Editing an antibody Fv against a Rhodobacterales aldolase

The binder covers a largely helical face of this Rhodobacterales aldolase, where glutamates sit among hydrophobic side chains, along with the loop that ends the target chain. Nothing here is measured in a lab: the structures are modelled, and each effect is judged from the predicted interface.

Target: MIHDPPLNAPNGAQVYVLRPRDTLRVDPVPIAQMVDALGEIGAEEAICLKLEDLTRHMRRICDFHNACDFEGLATRARSVVDLGDCIGLPLLAKVARDVVISVRNSDDMAVAATVARLTRIADVALFEVGNMQDQGA

Starting Fv: VH: EVKLDETGGGLVQPGRPMKLSCVASGFDLSLYKMNWVRQSPEKGLEWVAQIRSKLKNYETYYSDSVKGRFTISRDDSKSSVYLQMNNLRAEDMGIYYCTSPRSRKGYWGQGTLVTVSA VL: DVVMTQTPLSLPVSLGDQASISCRSSQSFVDSNGNTYLHWYLQKPGQSPKLLIYKVSIRISGVPDRFSGSGSGTDFTLKISRVEAEDLGVYFCSQALLFPITFGGGTKLEIK

Binder residues are marked HC (heavy chain) or LC (light chain), and unmarked residues are the target's. Numbering is sequential along each chain, not by an antibody scheme. Each trial edits the baseline, the best design so far.

Trial 1. HC S30G, HC Y32R and LC Y37S are made together. HC S30 grazes T55, HC Y32 hydrogen-bonds to E52, and LC Y37 lies against Q135 and G136, bonding to the Q135 backbone. The variant is predicted to bind more weakly. Its placement is uncertain, perhaps because tyrosines are lost at separate parts of the site.

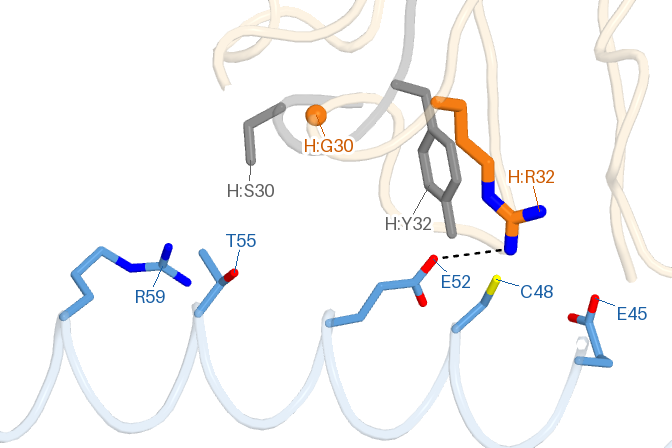
HC Y32R and HC S30G near E52 and T55, with old side chains gray, new ones orange and target residues blue. Only one of the repeated predictions is pictured each time, with dashes for its possible hydrogen bonds; the description keeps to bonds found in a majority of the models.

Trial 2. HC D28I and HC S30I replace polar CDR-H1 residues that brush T55 and, for HC D28, E52. Predicted binding is far weaker. No reliable pose emerges, and such light original contacts do not explain the drop.

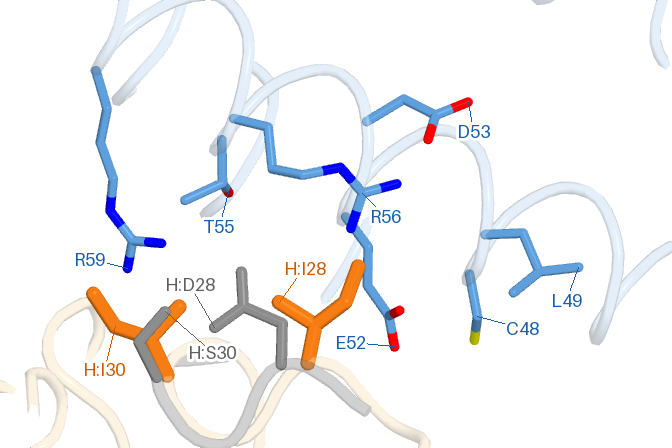
HC D28I and HC S30I, overlaid on the baseline pose, near E52, T55 and R56.

Trial 3. HC D28R and LC N33H change peripheral residues, the latter skimming M132 and Q135, while LC F99I changes a ring resting on A137. This Fv is expected to bind more weakly and has no clear docking position. Repulsion between the new arginine and nearby R56 and R59 may contribute.

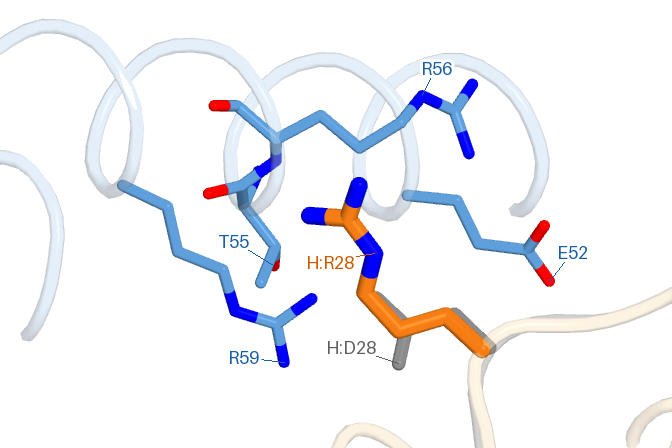
HC D28R, overlaid on the baseline pose, near R56 and R59.

Trial 4. HC Y32V and LC F99R replace the partners of E52 and A137. HC K33S replaces a lysine that salt-bridges D134 and hydrogen-bonds to the G136 and A137 backbone. The model predicts much weaker binding and cannot settle on a pose. Serine and valine are probably unable to maintain those polar contacts.

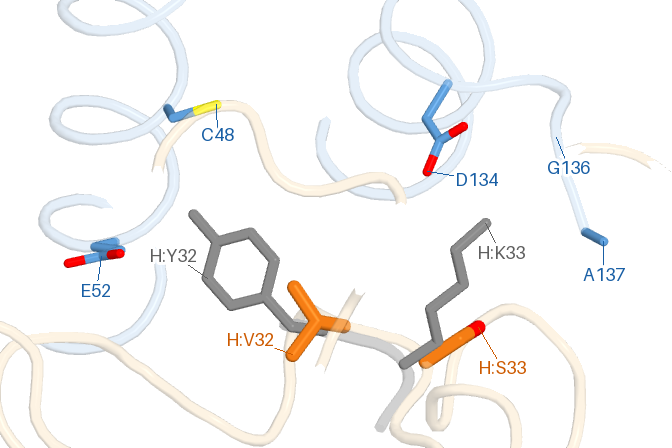
HC K33S and HC Y32V, overlaid on the baseline pose, near D134, A137 and E52.

Trial 5. HC L31I reshapes a side chain lying on L51 and E52, and HC R104L replaces an arginine salt-bridged to E44. Weaker binding is predicted, with the geometry unresolved. Lost charge pairing or a poorer fit for the branched isoleucine could be responsible.

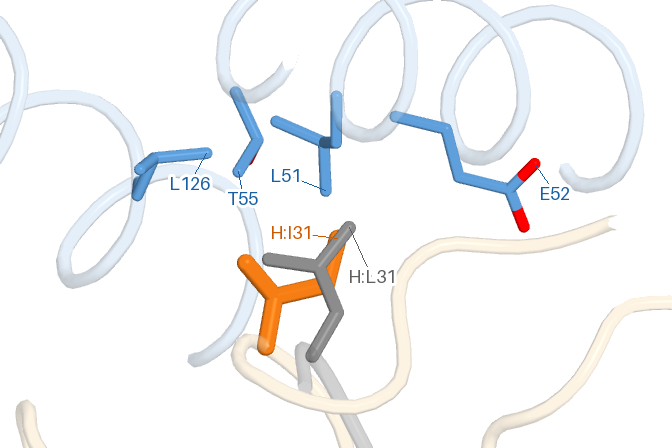
HC L31I near L51, E52 and T55.

Trial 6. HC D28I returns, now with HC L55P and HC K105L. HC L55 rests on D123 and L126, and HC K105 just reaches E45. The design is predicted to bind more tightly and becomes the baseline. HC I28 nestles against E52, T55 and R56, HC P55 covers L126 and F127, and HC L105 makes no lasting contact. HC R104 and LC Y54 also gain I41. Added nonpolar packing is a plausible cause, and suspicion for trial 2 shifts toward HC S30I.

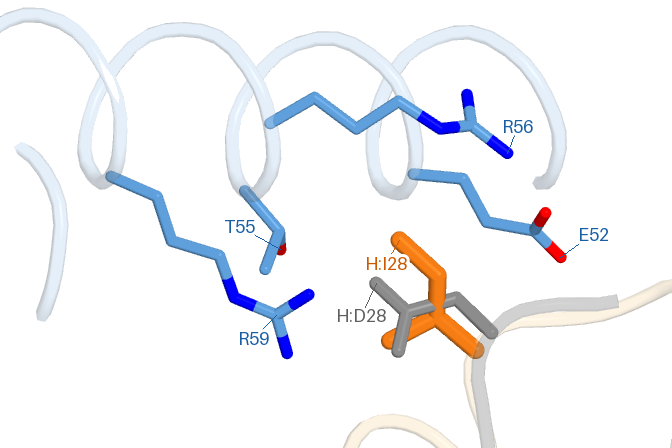
HC D28I beside E52, T55 and R56.

Trial 7. HC F27K, HC R102F and LC L97K are combined. HC F27 grazes E52, HC R102 salt-bridges E45 and E52, and LC L97 pairs backbones with A137. Computed binding weakens sharply. Without a dependable structure, the lost salt bridges cannot be separated from the effects of the new lysines.

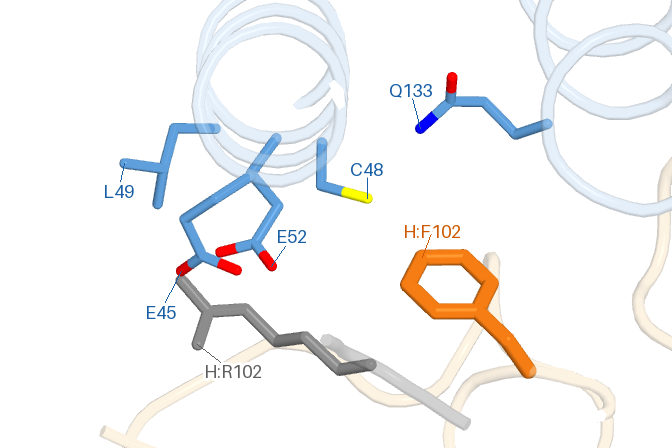
HC R102F, overlaid on the baseline pose, near E45 and E52.

Trial 8. HC F27L alters the ring near E52, while HC K33E and HC R104E reverse the charges facing D134 and E44. The Fv is predicted to bind far more weakly, and its position is unclear. Acids facing acids probably repel.

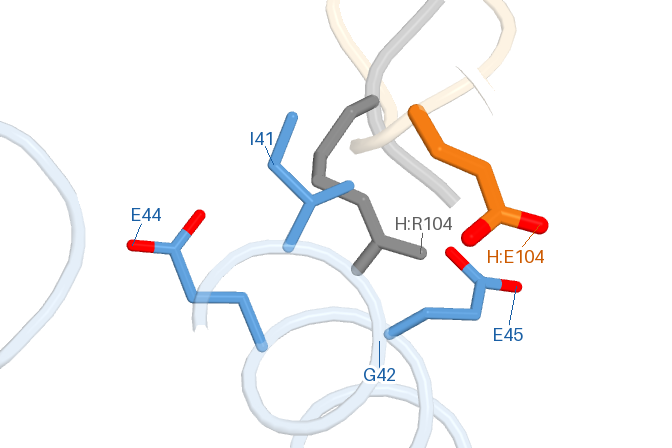
HC R104E near I41, E44 and E45.

Trial 9. HC I28N and HC Y32I change residues pressed against E52, and LC N33K changes one that brushes Q135. Much weaker binding is expected. The model offers no trustworthy complex, possibly because both the isoleucine's packing and the tyrosine's hydrogen bond are given up.

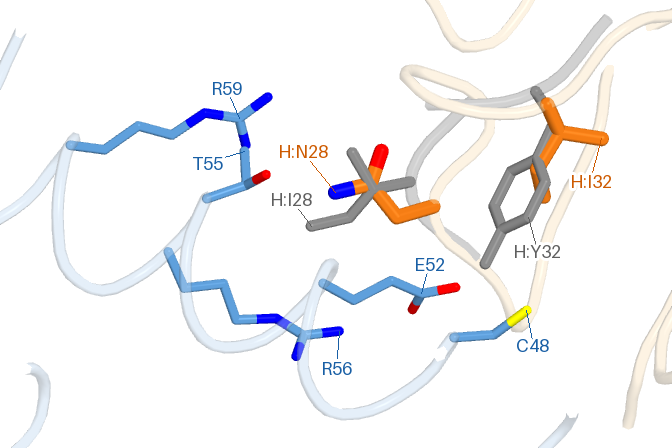
HC I28N and HC Y32I, overlaid on the baseline pose, near E52, T55 and R56.

Trial 10. HC Y32I is paired with HC R104V, replacing the tyrosine on E52 and the arginine lying along I41 and E44. Predicted binding falls steeply, leaving the pose undetermined. Neither new side chain can hydrogen-bond, which likely suits these glutamates poorly.

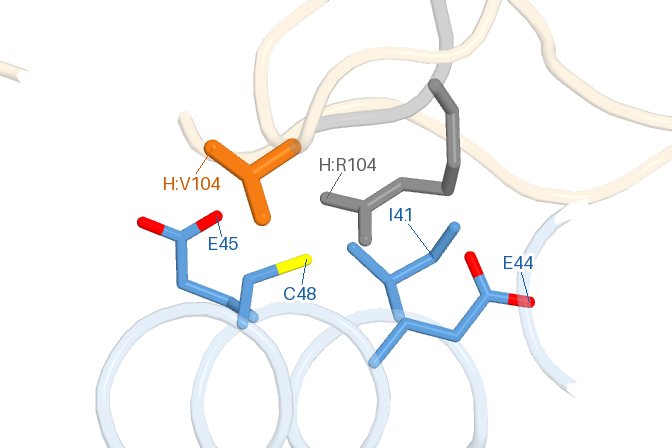
HC R104V, overlaid on the baseline pose, near I41 and E44.

Trial 11. HC I28D restores aspartate beside E52, T55 and R56. It comes with HC R52K, at a residue skimming G136 and A137, and HC P101K, at one without steady contact. The result is predicted to bind much more weakly. HC D28 keeps E52 and salt-bridges R59, but its packing on T55 and R56 goes, and LC Y54 leaves I41. The bridge may not repay that loss, though removing the proline could also disturb CDR-H3.

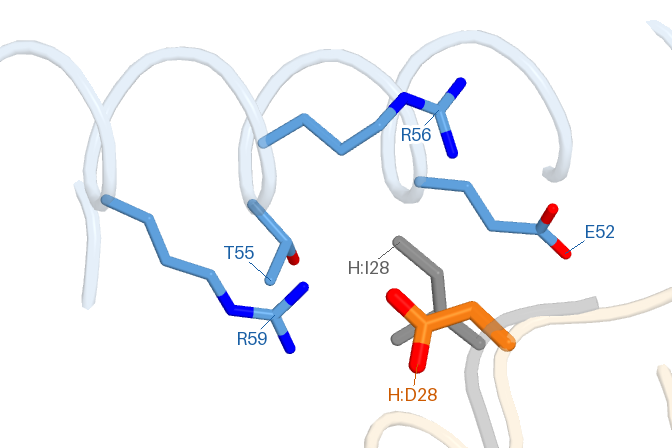
HC I28D near E52, T55, R56 and R59.

Trial 12. HC Y32K replaces the tyrosine bonded to E52, and LC L97W enlarges the residue whose backbone meets A137. The pair is predicted to weaken binding. The tryptophan keeps that backbone bond and covers Q135 and G136, but LC Y37 loses G136 and HC R104 loses I41. The lysine only grazes C48 and E52, suggesting that opposite charge cannot substitute for the tyrosine's fit.

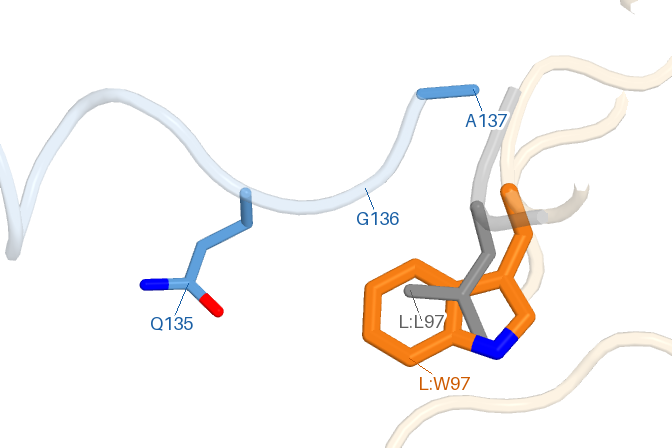
LC L97W beside Q135, G136 and A137.

Trial 13. HC K54N and LC S61H alter residues with no steady contact, and LC N33K alters the one brushing Q135. Tighter binding is predicted, so all three enter the baseline. The new side chains touch little, but HC R52 now salt-bridges D134, HC K33 bonds to the Q135 backbone, and HC P55 reaches G130. Meanwhile HC R102 releases E52, HC R104 leaves I41, and LC L97 loses its bond to A137. The benefit seems indirect, perhaps from a reseating on the terminal loop.

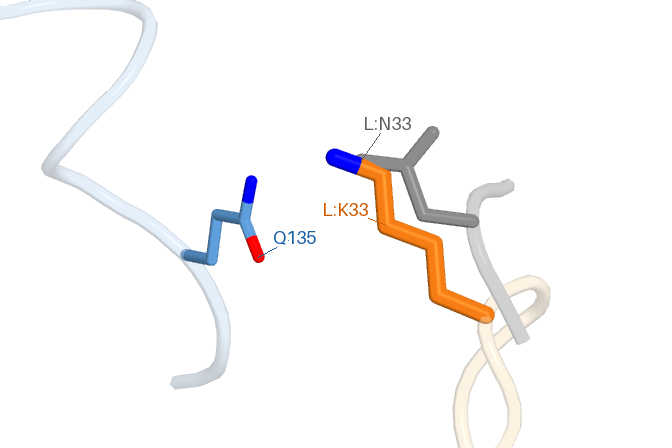
LC N33K near Q135.

Trial 14. HC S30I changes a serine now without steady contact, and LC N35R an asparagine just touching E40. This variant is predicted to bind far more weakly. The isoleucine skims T55 and R59, and the arginine M132, Q133 and Q135. Although LC D31 and LC S32 engage Q135, the contacts gained in trial 13 disappear, which may explain the decline.

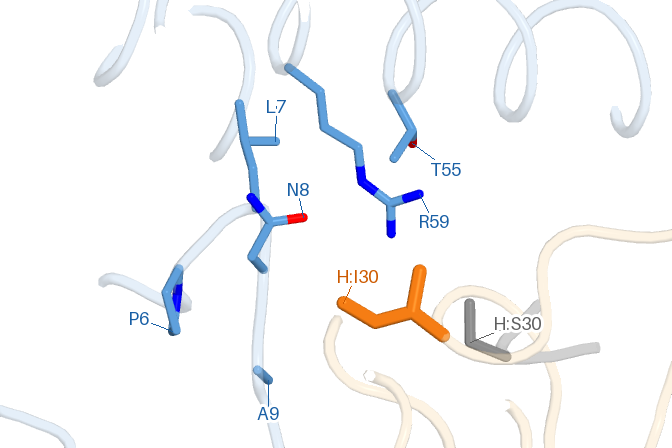
HC S30I near T55 and R59.

Trial 15. HC L31K replaces the leucine on L51 and E52, and HC S53A a serine grazing D134. Modelled binding is much weaker, and no convincing arrangement appears. A charge against hydrophobic L51 is a likely cost.

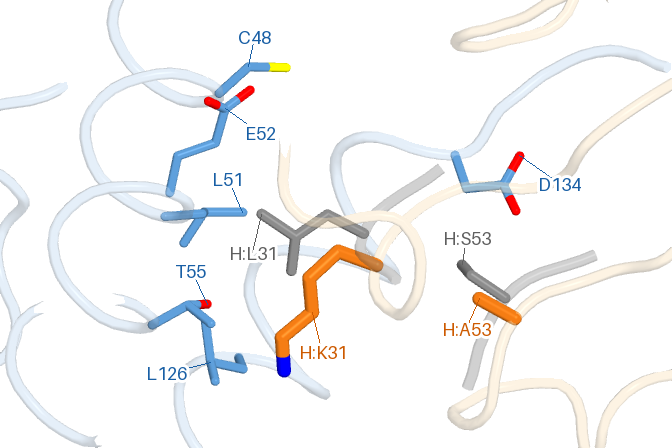
HC L31K and HC S53A, overlaid on the baseline pose, near L51, E52 and D134.

Trial 16. HC R102I replaces an arginine that now lies on Q133 and bonds to its backbone, and LC I58N replaces an isoleucine against I41. The design is predicted to bind more tightly, and both edits are kept. HC I102 barely reaches C48, while LC N58 stays on I41, so these contacts do not explain the gain. HC R104 now salt-bridges E52, possibly filling the role HC R102 once had.

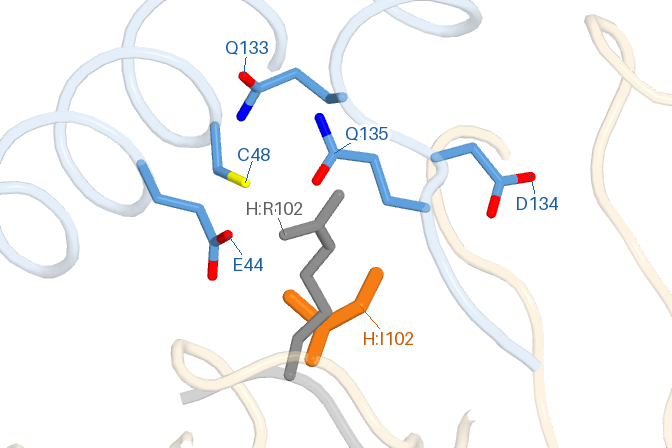
HC R102I near C48 and Q133.

The trial 16 design is the best overall, with a confidently modelled interface, and is predicted to bind far more tightly than the start. It carries HC D28I, HC K54N, HC L55P, HC R102I, HC K105L, LC N33K, LC I58N and LC S61H.

Final Fv: VH: EVKLDETGGGLVQPGRPMKLSCVASGFILSLYKMNWVRQSPEKGLEWVAQIRSNPKNYETYYSDSVKGRFTISRDDSKSSVYLQMNNLRAEDMGIYYCTSPISRLGYWGQGTLVTVSA VL: DVVMTQTPLSLPVSLGDQASISCRSSQSFVDSKGNTYLHWYLQKPGQSPKLLIYKVSNRIHGVPDRFSGSGSGTDFTLKISRVEAEDLGVYFCSQALLFPITFGGGTKLEIK

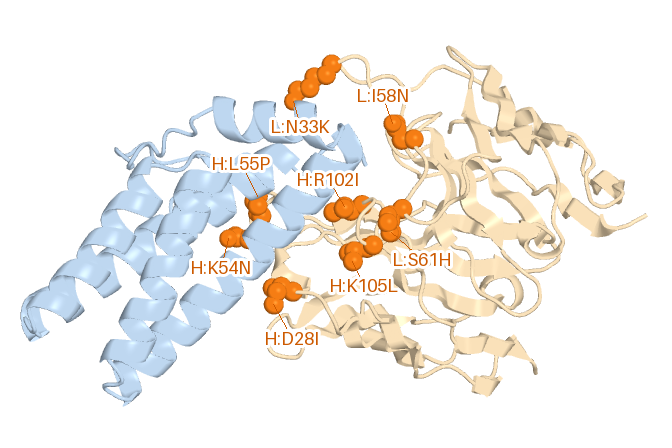
The final complex, with the target pale blue, the binder pale orange and side chains that differ from the start as orange spheres.

Because every trial combines edits, preferences at single positions remain inferences. Along the helices, the predictions favor nonpolar packing: HC I28 on E52, T55 and R56, HC L31 on L51, HC P55 on F127, and LC Y54 on I41. E52 is best served by tyrosine at HC 32 and arginine at HC 104.

At the terminal loop, the predictions favor basic HC K33 and HC R52 pairing with D134 and bonding to the loop's backbone. LC Y37 covers Q135 and G136, while hydrophobic LC F99 and LC I101 cradle A137.

They disfavor acids facing D134 or E44, isoleucine at HC 30, and replacing HC L31, HC Y32, HC K33 or HC R104. Charge pairing alone appears insufficient, and this target seems to want it backed by close packing.